The binder covers a mostly helical surface of its target, a LemA family protein from Pseudomonadota, together with a loop at the end of the target chain. The site mixes charged, polar and nonpolar side chains.

Target sequence: MRKWLTAFIVFATLALSGCGYNTLQSTDEQINAAWSEVLNQYQRRADLVPNLVNVVKGYASHEKEVLETVTNARAKVGSIQATPELVNDEQAFAKFQAAQGELTSALSRLLVVAENYPQLKADAGFRDLQAQLEGTENRIAVARNRYIKAVQEYNVTVRSFPTNLTAMLFGMKTKPNFTVENEKAIATPPKVEF

Starting binder, a minibinder of 80 residues: SYARRVKREELAEAVKEATDFVRANPGLSDEEHVDEGARIAKEATAIIRRRLGLSSEEARYVFDKIKAKLMEVYFEVIDQ

The two are predicted to dock like this:
Amino acid sequence: MRKWLTAFIVFATLALSGCGYNTLQSTDEQINAAWSEVLNQYQRRADLVPNLVNVVKGYASHEKEVLETVTNARAKVGSIQATPELVNDEQAFAKFQAAQGELTSALSRLLVVAENYPQLKADAGFRDLQAQLEGTENRIAVARNRYIKAVQEYNVTVRSFPTNLTAMLFGMKTKPNFTVENEKAIATPPKVEF
Amino acid sequence: SYARRVKREELAEAVKEATDFVRANPGLSDEEHVDEGARIAKEATAIIRRRLGLSSEEARYVFDKIKAKLMEVYFEVIDQ
Repeated sequence: MRKWLTAFIVFATLALSGCGYNTLQSTDEQINAAWSEVLNQYQRRADLVPNLVNVVKGYASHEKEVLETVTNARAKVGSIQATPELVNDEQAFAKFQAAQGELTSALSRLLVVAENYPQLKADAGFRDLQAQLEGTENRIAVARNRYIKAVQEYNVTVRSFPTNLTAMLFGMKTKPNFTVENEKAIATPPKVEF
Repeated sequence: SYARRVKREELAEAVKEATDFVRANPGLSDEEHVDEGARIAKEATAIIRRRLGLSSEEARYVFDKIKAKLMEVYFEVIDQ
């Protein structure tokens, strides 16, 4: 009697894990979609760099170090193949994240330098590129937040009973997420505190 | 200190304005709300820069901090 009740409970639990399979697949697809949007927005940002550098160079040709830093950071992100498979490779994901952070810091410094050139600030082409950059960075932030939440939900589901049994059965593992380490690439002075 | 008080006051005003906007405009996309948050952060930073005489580097740092806070608040308000 007790053995049959135990067997029934185990079988019912496994059947409920079958429904958990659809949740795991749905959250996995949400991660892939969110990742594609992150990649799209990062590519848009990278694509703005050559035009931004050219406009700034026209007014601030002597700022060679800042312009080289932005150009080199752009080249570095371009050398990393941004594929869907990055979400399954912690080392490649970390490399990608770090390279994008370097570009973030380089662009921030370029904009600070641009403040020293009133004619550049007034240039219609520069203001348009700056607006496009700001909009793209806002889109990156939204896309990253969606990715972070999708990965959190997926990783919790993968580790939670009873869906963790389904995850083991199908070889589904936790995935890497964005970390606080991204903030290190924004090299702003810590002089101003809240 | 005066500097810390000014930054806290302007941040609090920015948070209130951003929150009120989100609640008044529930049909807007995440992107549209984040864009408005960035605009609010820019205005708050301009006020702080004028009141405290911030350098371009200091103003950029303040802007980044305010924008990050408004993003955090936005996503908390929508419970995602």

The binder's helices 2 and 3 lie against the target's helical residues between S108 and K149, while helices 1 and 3 reach the target loop from P190 to F194. All structures and outcomes here come from computation, not experiment. Every substitution is in the binder, and each variant is made from and compared with the best design so far.

Q: Is the R60Y variant predicted to bind the target worse?

A: Yes, far worse. In helix 3, R60 rests against the target's V112, but with tyrosine there the binder cannot be placed reliably. A rigid ring may fit poorly where a flexible, charged chain lay. The starting design stays.

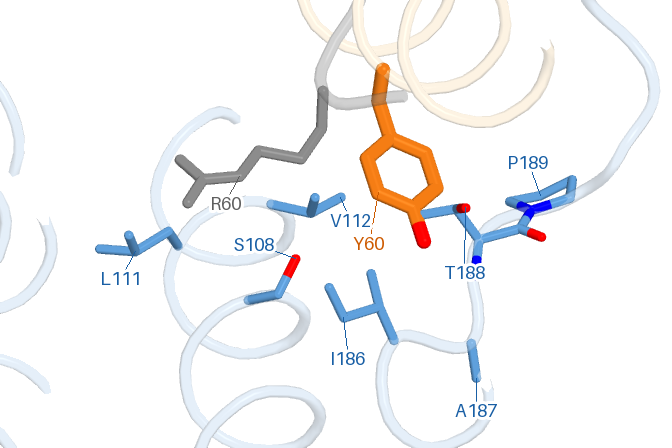
R60Y overlaid on the earlier pose near target S108, L111 and V112, with the old side chain gray, the new one orange and target residues blue. In every panel, a dashed line is a polar contact in that particular model; the description keeps to bonds found in a majority of the models.

Q: Is the L11M/K67D variant expected to keep, gain or lose binding?

A: It is likely to lose a great deal. L11 in helix 1 touches the target's F194, and K67 in helix 3 hydrogen-bonds to the target's N138. The variant has no dependable pose. Short, acidic aspartate seems the more drastic replacement, but the pair does not separate the two effects.

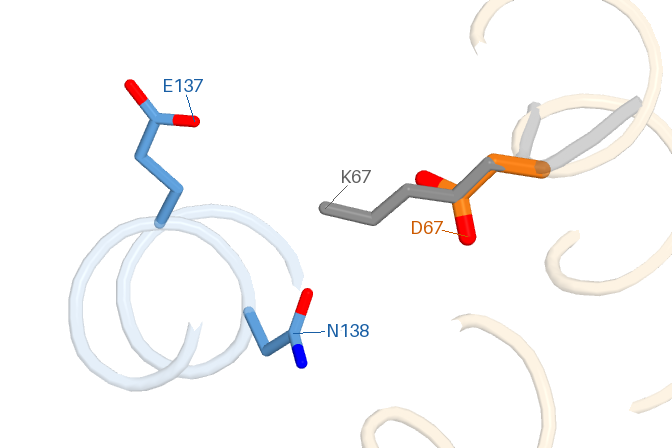
K67D overlaid on the earlier pose, with target E137 and N138.

Q: Is A38S expected to increase affinity for the target?

A: Yes, an increase is expected. A38 in helix 2 only grazes the target's N138, whereas serine forms a hydrogen bond with it. The added hydroxyl probably satisfies this polar neighbour while taking little extra room. A38S is carried forward in the best design so far.

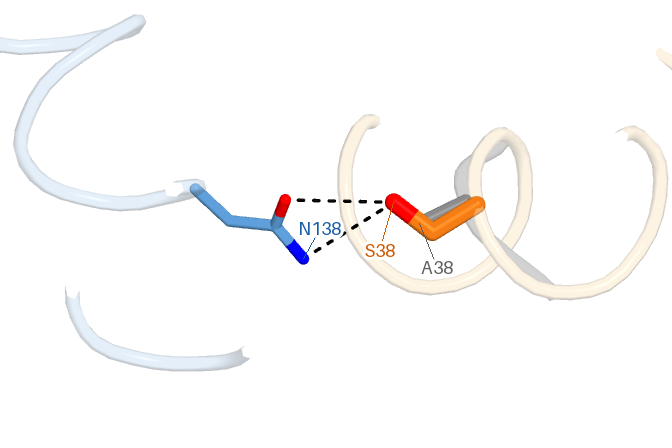
A38S beside target N138.

Q: Only variants predicted to improve binding fit the budget. Does R60L qualify?

A: It doesn't; predicted binding drops sharply. Leucine still meets the target's V112, as arginine did, but the pose shifts and the binder's E31 loses contact with the target's V142. With tyrosine also faring badly, arginine's reach or charge seems to matter beyond simple nonpolar contact.

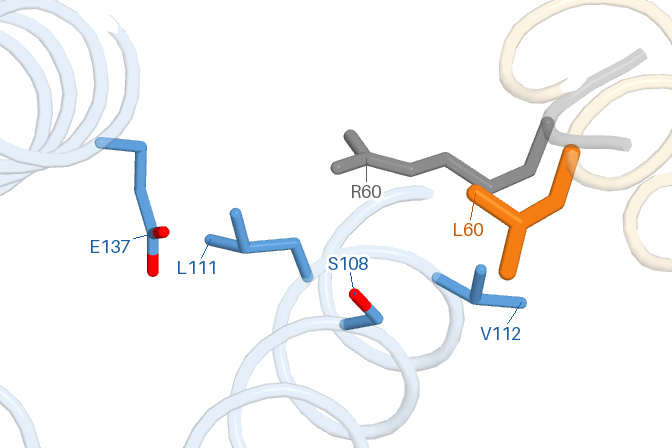
R60L with target S108, L111, V112 and E137.

Q: Is K7F/E57L a predicted gain, loss or neutral change for binding?

A: Neutral. In helix 1, K7 hydrogen-bonds to the backbone of the target's E193 and lies against its F194, while F7 makes no lasting contact. The binder's L11 and I66 also lose F194. In helix 3, L57 settles against the target's V112, which E57 only brushed. The new packing may offset the losses at the loop. Neither substitution is kept.

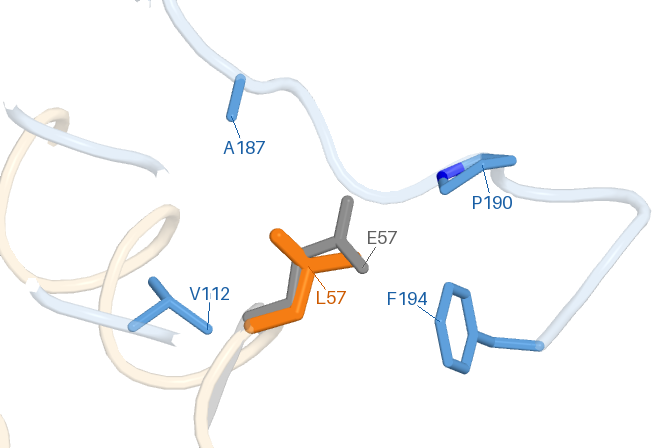
E57L with target V112, A187, P190 and F194.

Q: Is the V34I/E58V variant predicted to bind worse?

A: Yes, worse. In helix 2, I34 touches the target's N138 and V142 just as V34 did. In helix 3, E58 lay against the target's V192, but the shorter valine only skims it and P190. The binder's R4 gains a salt bridge with the target's E193. Thinner loop packing or crowding by isoleucine could explain the decline.

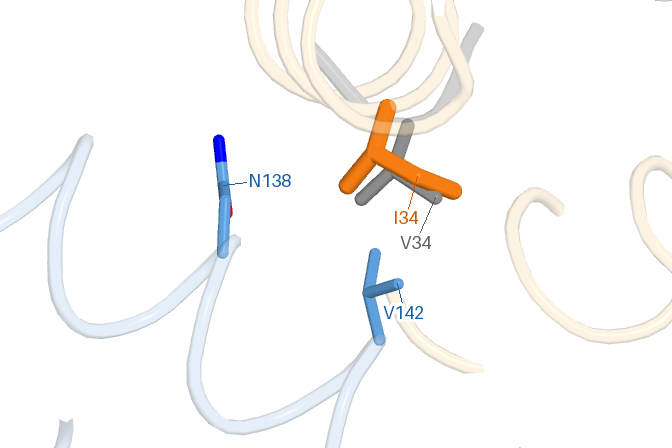
V34I with target N138 and V142.

Q: Should E31P/D35N be expected to keep, gain or lose binding?

A: A large loss is likely. Both positions are in helix 2. E31 forms a salt bridge with the target's R146 and touches its V142, though it also sits near the like charge of the target's E37. D35 hydrogen-bonds to the target's N138. The variant finds no reliable pose, perhaps because it removes two negative charges near target arginines, or because proline disturbs the helix.

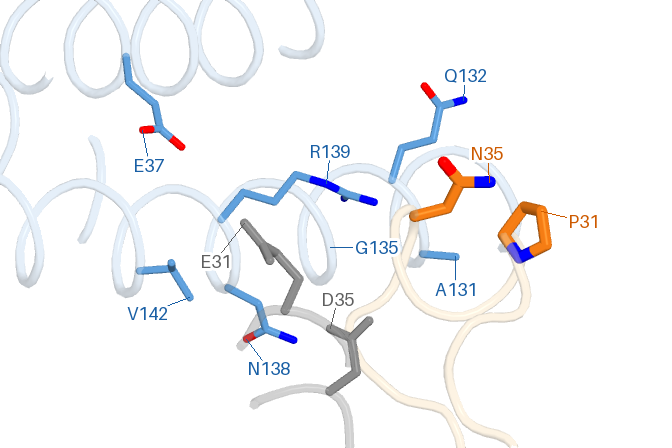
E31P and D35N overlaid on the earlier pose, with target E37, N138, R139 and V142.

Q: Is D35N/K67L expected to raise affinity?

A: No; a large decrease is expected. D35 and K67 hydrogen-bond to the target's N138 from different helices, and with both replaced the binder's placement becomes uncertain. Asparagine can still form hydrogen bonds, while leucine's side chain cannot, but this pair alone does not show which matters.

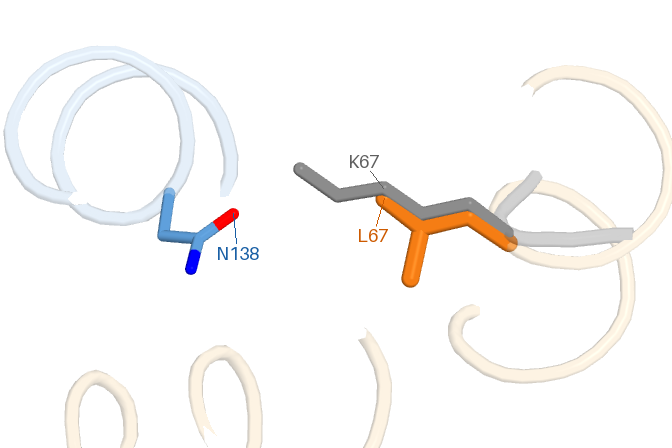
K67L overlaid on the earlier pose beside target N138.

Q: Does D35N alone qualify as a predicted improvement in binding?

A: It doesn't; predicted binding falls steeply. N35 keeps the hydrogen bond to the target's N138, but the binder's E31 leaves the target's R146 and V142 and pairs with its R139 instead. Since D35 formed a salt bridge with R139 in the starting design, the missing negative charge is a plausible cause. This substitution could by itself account for the poor showing of both pairs containing it.

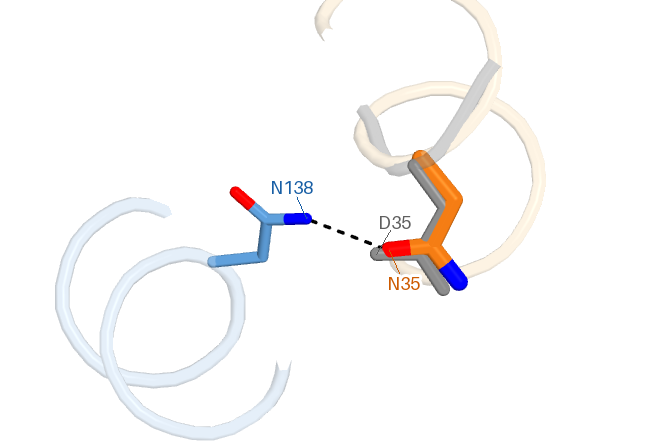
D35N beside target N138.

Q: Which label fits the predicted binding of K67L alone: gain, loss or neutral?

A: Loss, and a large one. Leucine cannot supply lysine's hydrogen bond to the target's N138, and no convincing pose emerges. Together with the variant carrying K67D, this suggests that the position needs a long, positively charged hydrogen-bond donor.

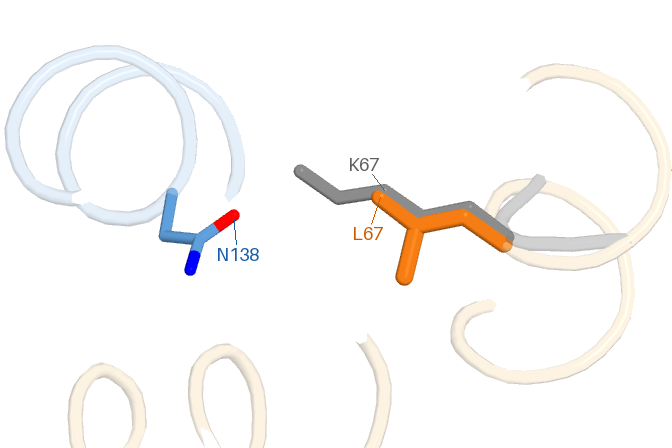
K67L overlaid on the earlier pose, next to target N138.

Q: Is S56D/F75I going to bind worse in the prediction?

A: Yes, much worse. In helix 3, S56 touches the target's E115, and F75 covers its V142 and N145. The variant cannot be positioned with confidence. Aspartate may repel E115, and isoleucine may cover less surface than the ring, but neither is tested alone.

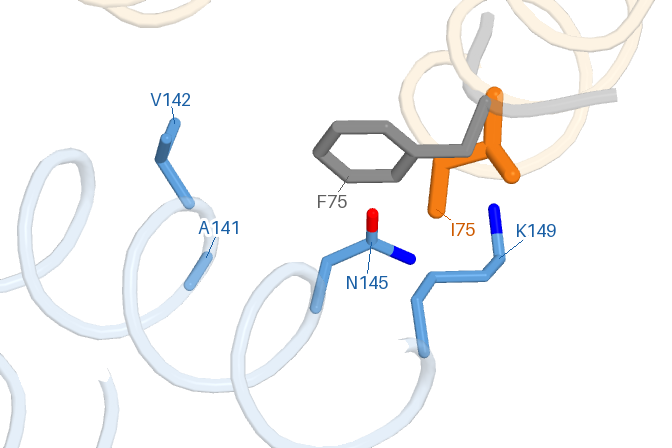
F75I overlaid on the earlier pose, with target A141, V142, N145 and K149.

Q: Is K7V/E31W likely to keep, gain or lose predicted binding?

A: It is likely to lose heavily. V7 still touches the target's F194 but lacks lysine's hydrogen bond to the backbone of E193. W31 lies against the target's R139 and V142, giving up glutamate's salt bridge with R146. The binder's E58 and Y61 also lose the target's V192. The added bulk apparently cannot make up for these losses, though the blame cannot be divided.

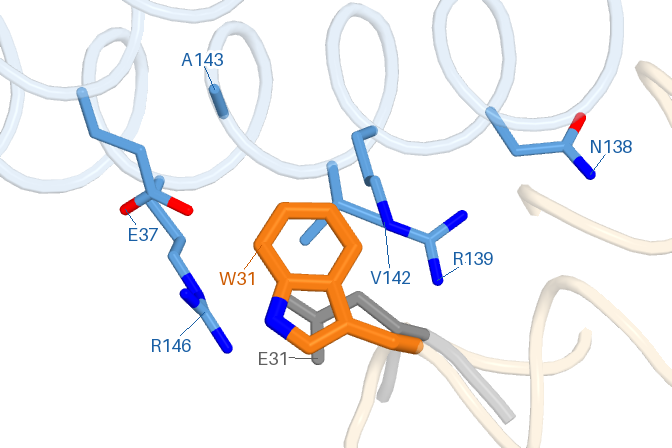
E31W with target E37, R139, V142 and R146.

Q: Is R60Y expected to increase affinity now that the binder carries S38?

A: No; a large decrease is expected again. Arginine's contact with the target's V112 gives way to an unresolved pose. The serine's hydrogen bond does not appear to make the ring any more acceptable.

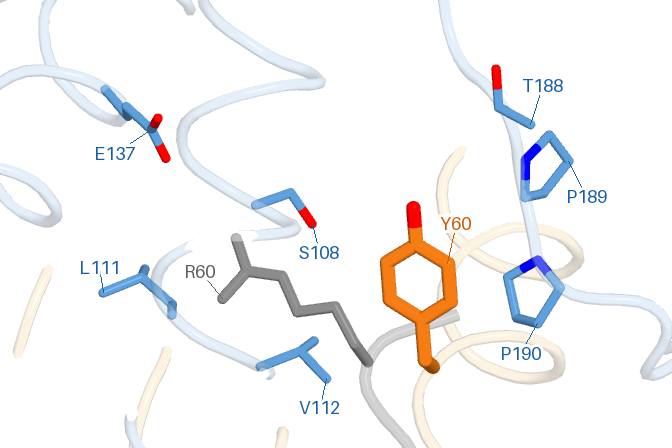
R60Y overlaid on the earlier pose, with target S108, L111, V112 and E137.

Q: With a budget only for predicted binding gains, does D35A/R49F qualify?

A: It doesn't; predicted binding goes far down. Alanine cannot make D35's hydrogen bond to the target's N138, and phenylalanine cannot make the salt bridge from R49, in helix 2, to the target's E115. No trustworthy pose remains. Losing the charge at position 35 may be enough, so this says little about R49F itself.

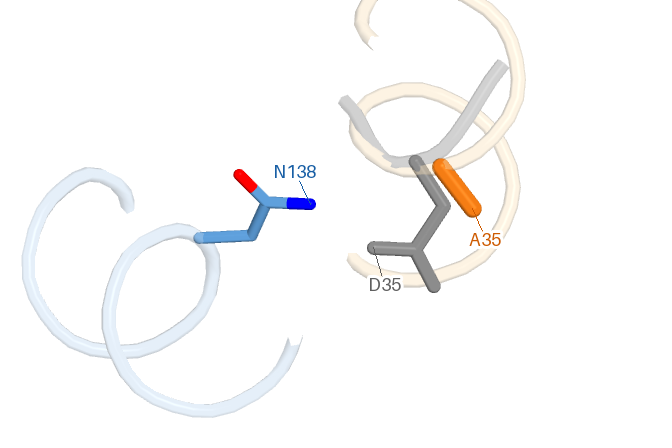
D35A overlaid on the earlier pose beside target N138.

Q: Is R49E best labelled a predicted gain, loss or neutral change?

A: A large loss. Glutamate replaces the positive partner of the target's E115 with a like charge, and the binder has no well-defined placement. Turning a salt bridge into a repulsion is the likely reason.

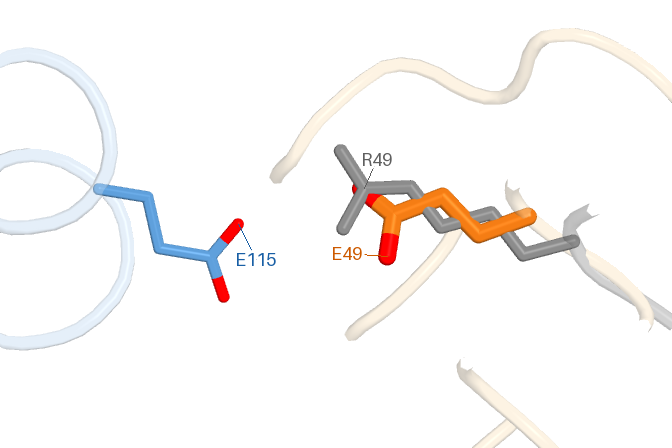
R49E overlaid on the earlier pose beside target E115.

Q: Is the D79E variant predicted to bind worse?

A: No, about equally. At the end of helix 3, either acid forms a salt bridge with the target's K149. The flexible lysine can presumably accommodate the extra length. D79 is retained.

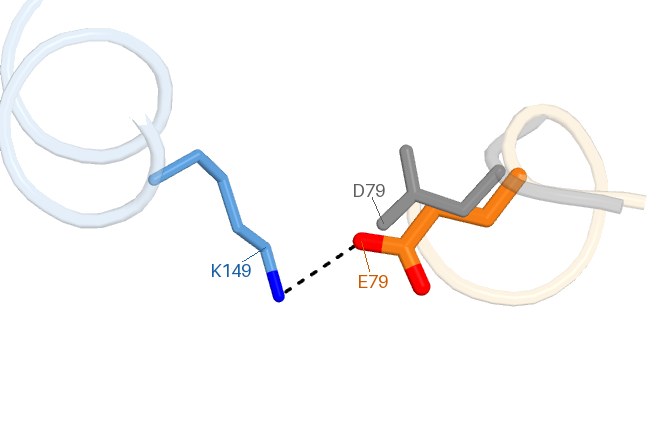
D79E beside target K149.

Q: Is A68Q/M71F expected to keep, gain or lose binding?

A: It is likely to gain. In helix 3, M71 touches the target's A141, while F71 covers both A141 and N138. Neither alanine nor glutamine at position 68 makes persistent target contact, and the binder's E31 loses the target's V142. The ring's broader packing is a plausible explanation, but an indirect contribution from Q68 cannot be excluded. Both substitutions join S38 in the best design so far.

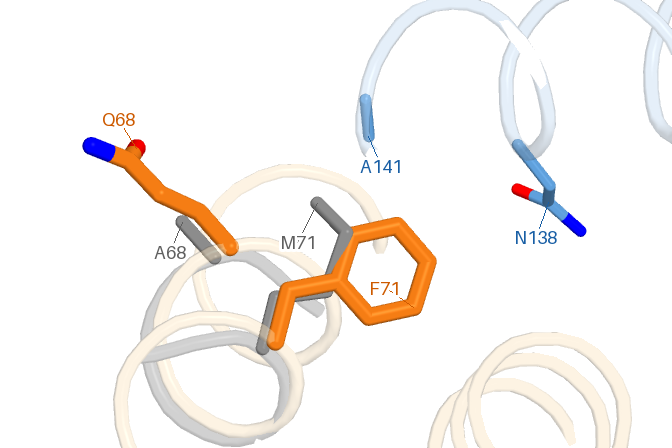
M71F and A68Q, with target N138 and A141.

Q: Is R60Y/D79E expected to increase affinity?

A: No; a large decrease is expected. Before the change, R60 touches the target's V112 and D79 pairs with its K149; afterwards, the pose is uncertain. Tyrosine is the likely cause, since in earlier designs R60Y alone was very damaging and D79E alone was neutral.

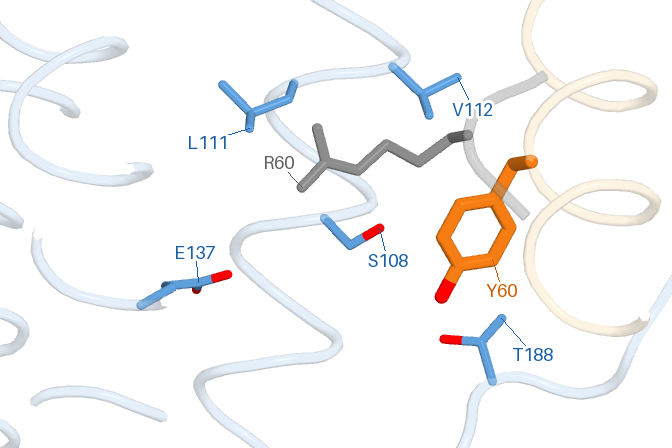
R60Y overlaid on the earlier pose, with target S108, L111, V112, E137 and T188.

The best design overall carries A38S/A68Q/M71F. It is predicted to bind far better than the starting design, and its interface is modelled with confidence.

Final sequence: SYARRVKREELAEAVKEATDFVRANPGLSDEEHVDEGSRIAKEATAIIRRRLGLSSEEARYVFDKIKQKLFEVYFEVIDQ

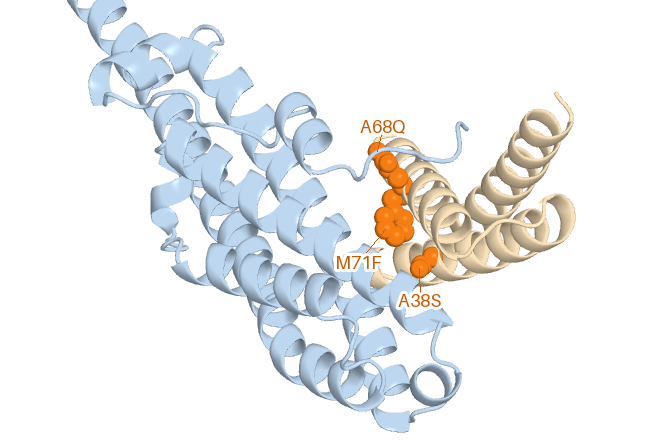
The whole final complex, with the target pale blue, the binder pale orange and side chains that differ from the start as orange spheres.

For this target, the predictions favor hydrogen bonds to its N138, from a small hydroxyl at binder position 38 and a lysine at 67. They also favor matched charges: binder D35 and E31 facing the target's R139 and R146, binder R49 facing its E115, and either acid at binder position 79 facing its K149. Salt bridges from binder D30 to target R146 and binder K42 to target E134 are present but untested.

The favored packing puts binder V34, F71 and F75 over the target's N138, A141, V142 and N145, although substitutions at these positions were only tried in pairs. Binder position 60 prefers arginine against the target's V112. Binder K7, L11, E58, Y61 and I66 line the target loop, where some lost contact appears tolerable alongside new packing elsewhere.

The predictions argue against neutralizing binder D35, reversing the charge of R49, or replacing K67 with leucine or R60 with leucine or tyrosine. They favor adding a hydrogen bond or broader packing while leaving these charged residues in place.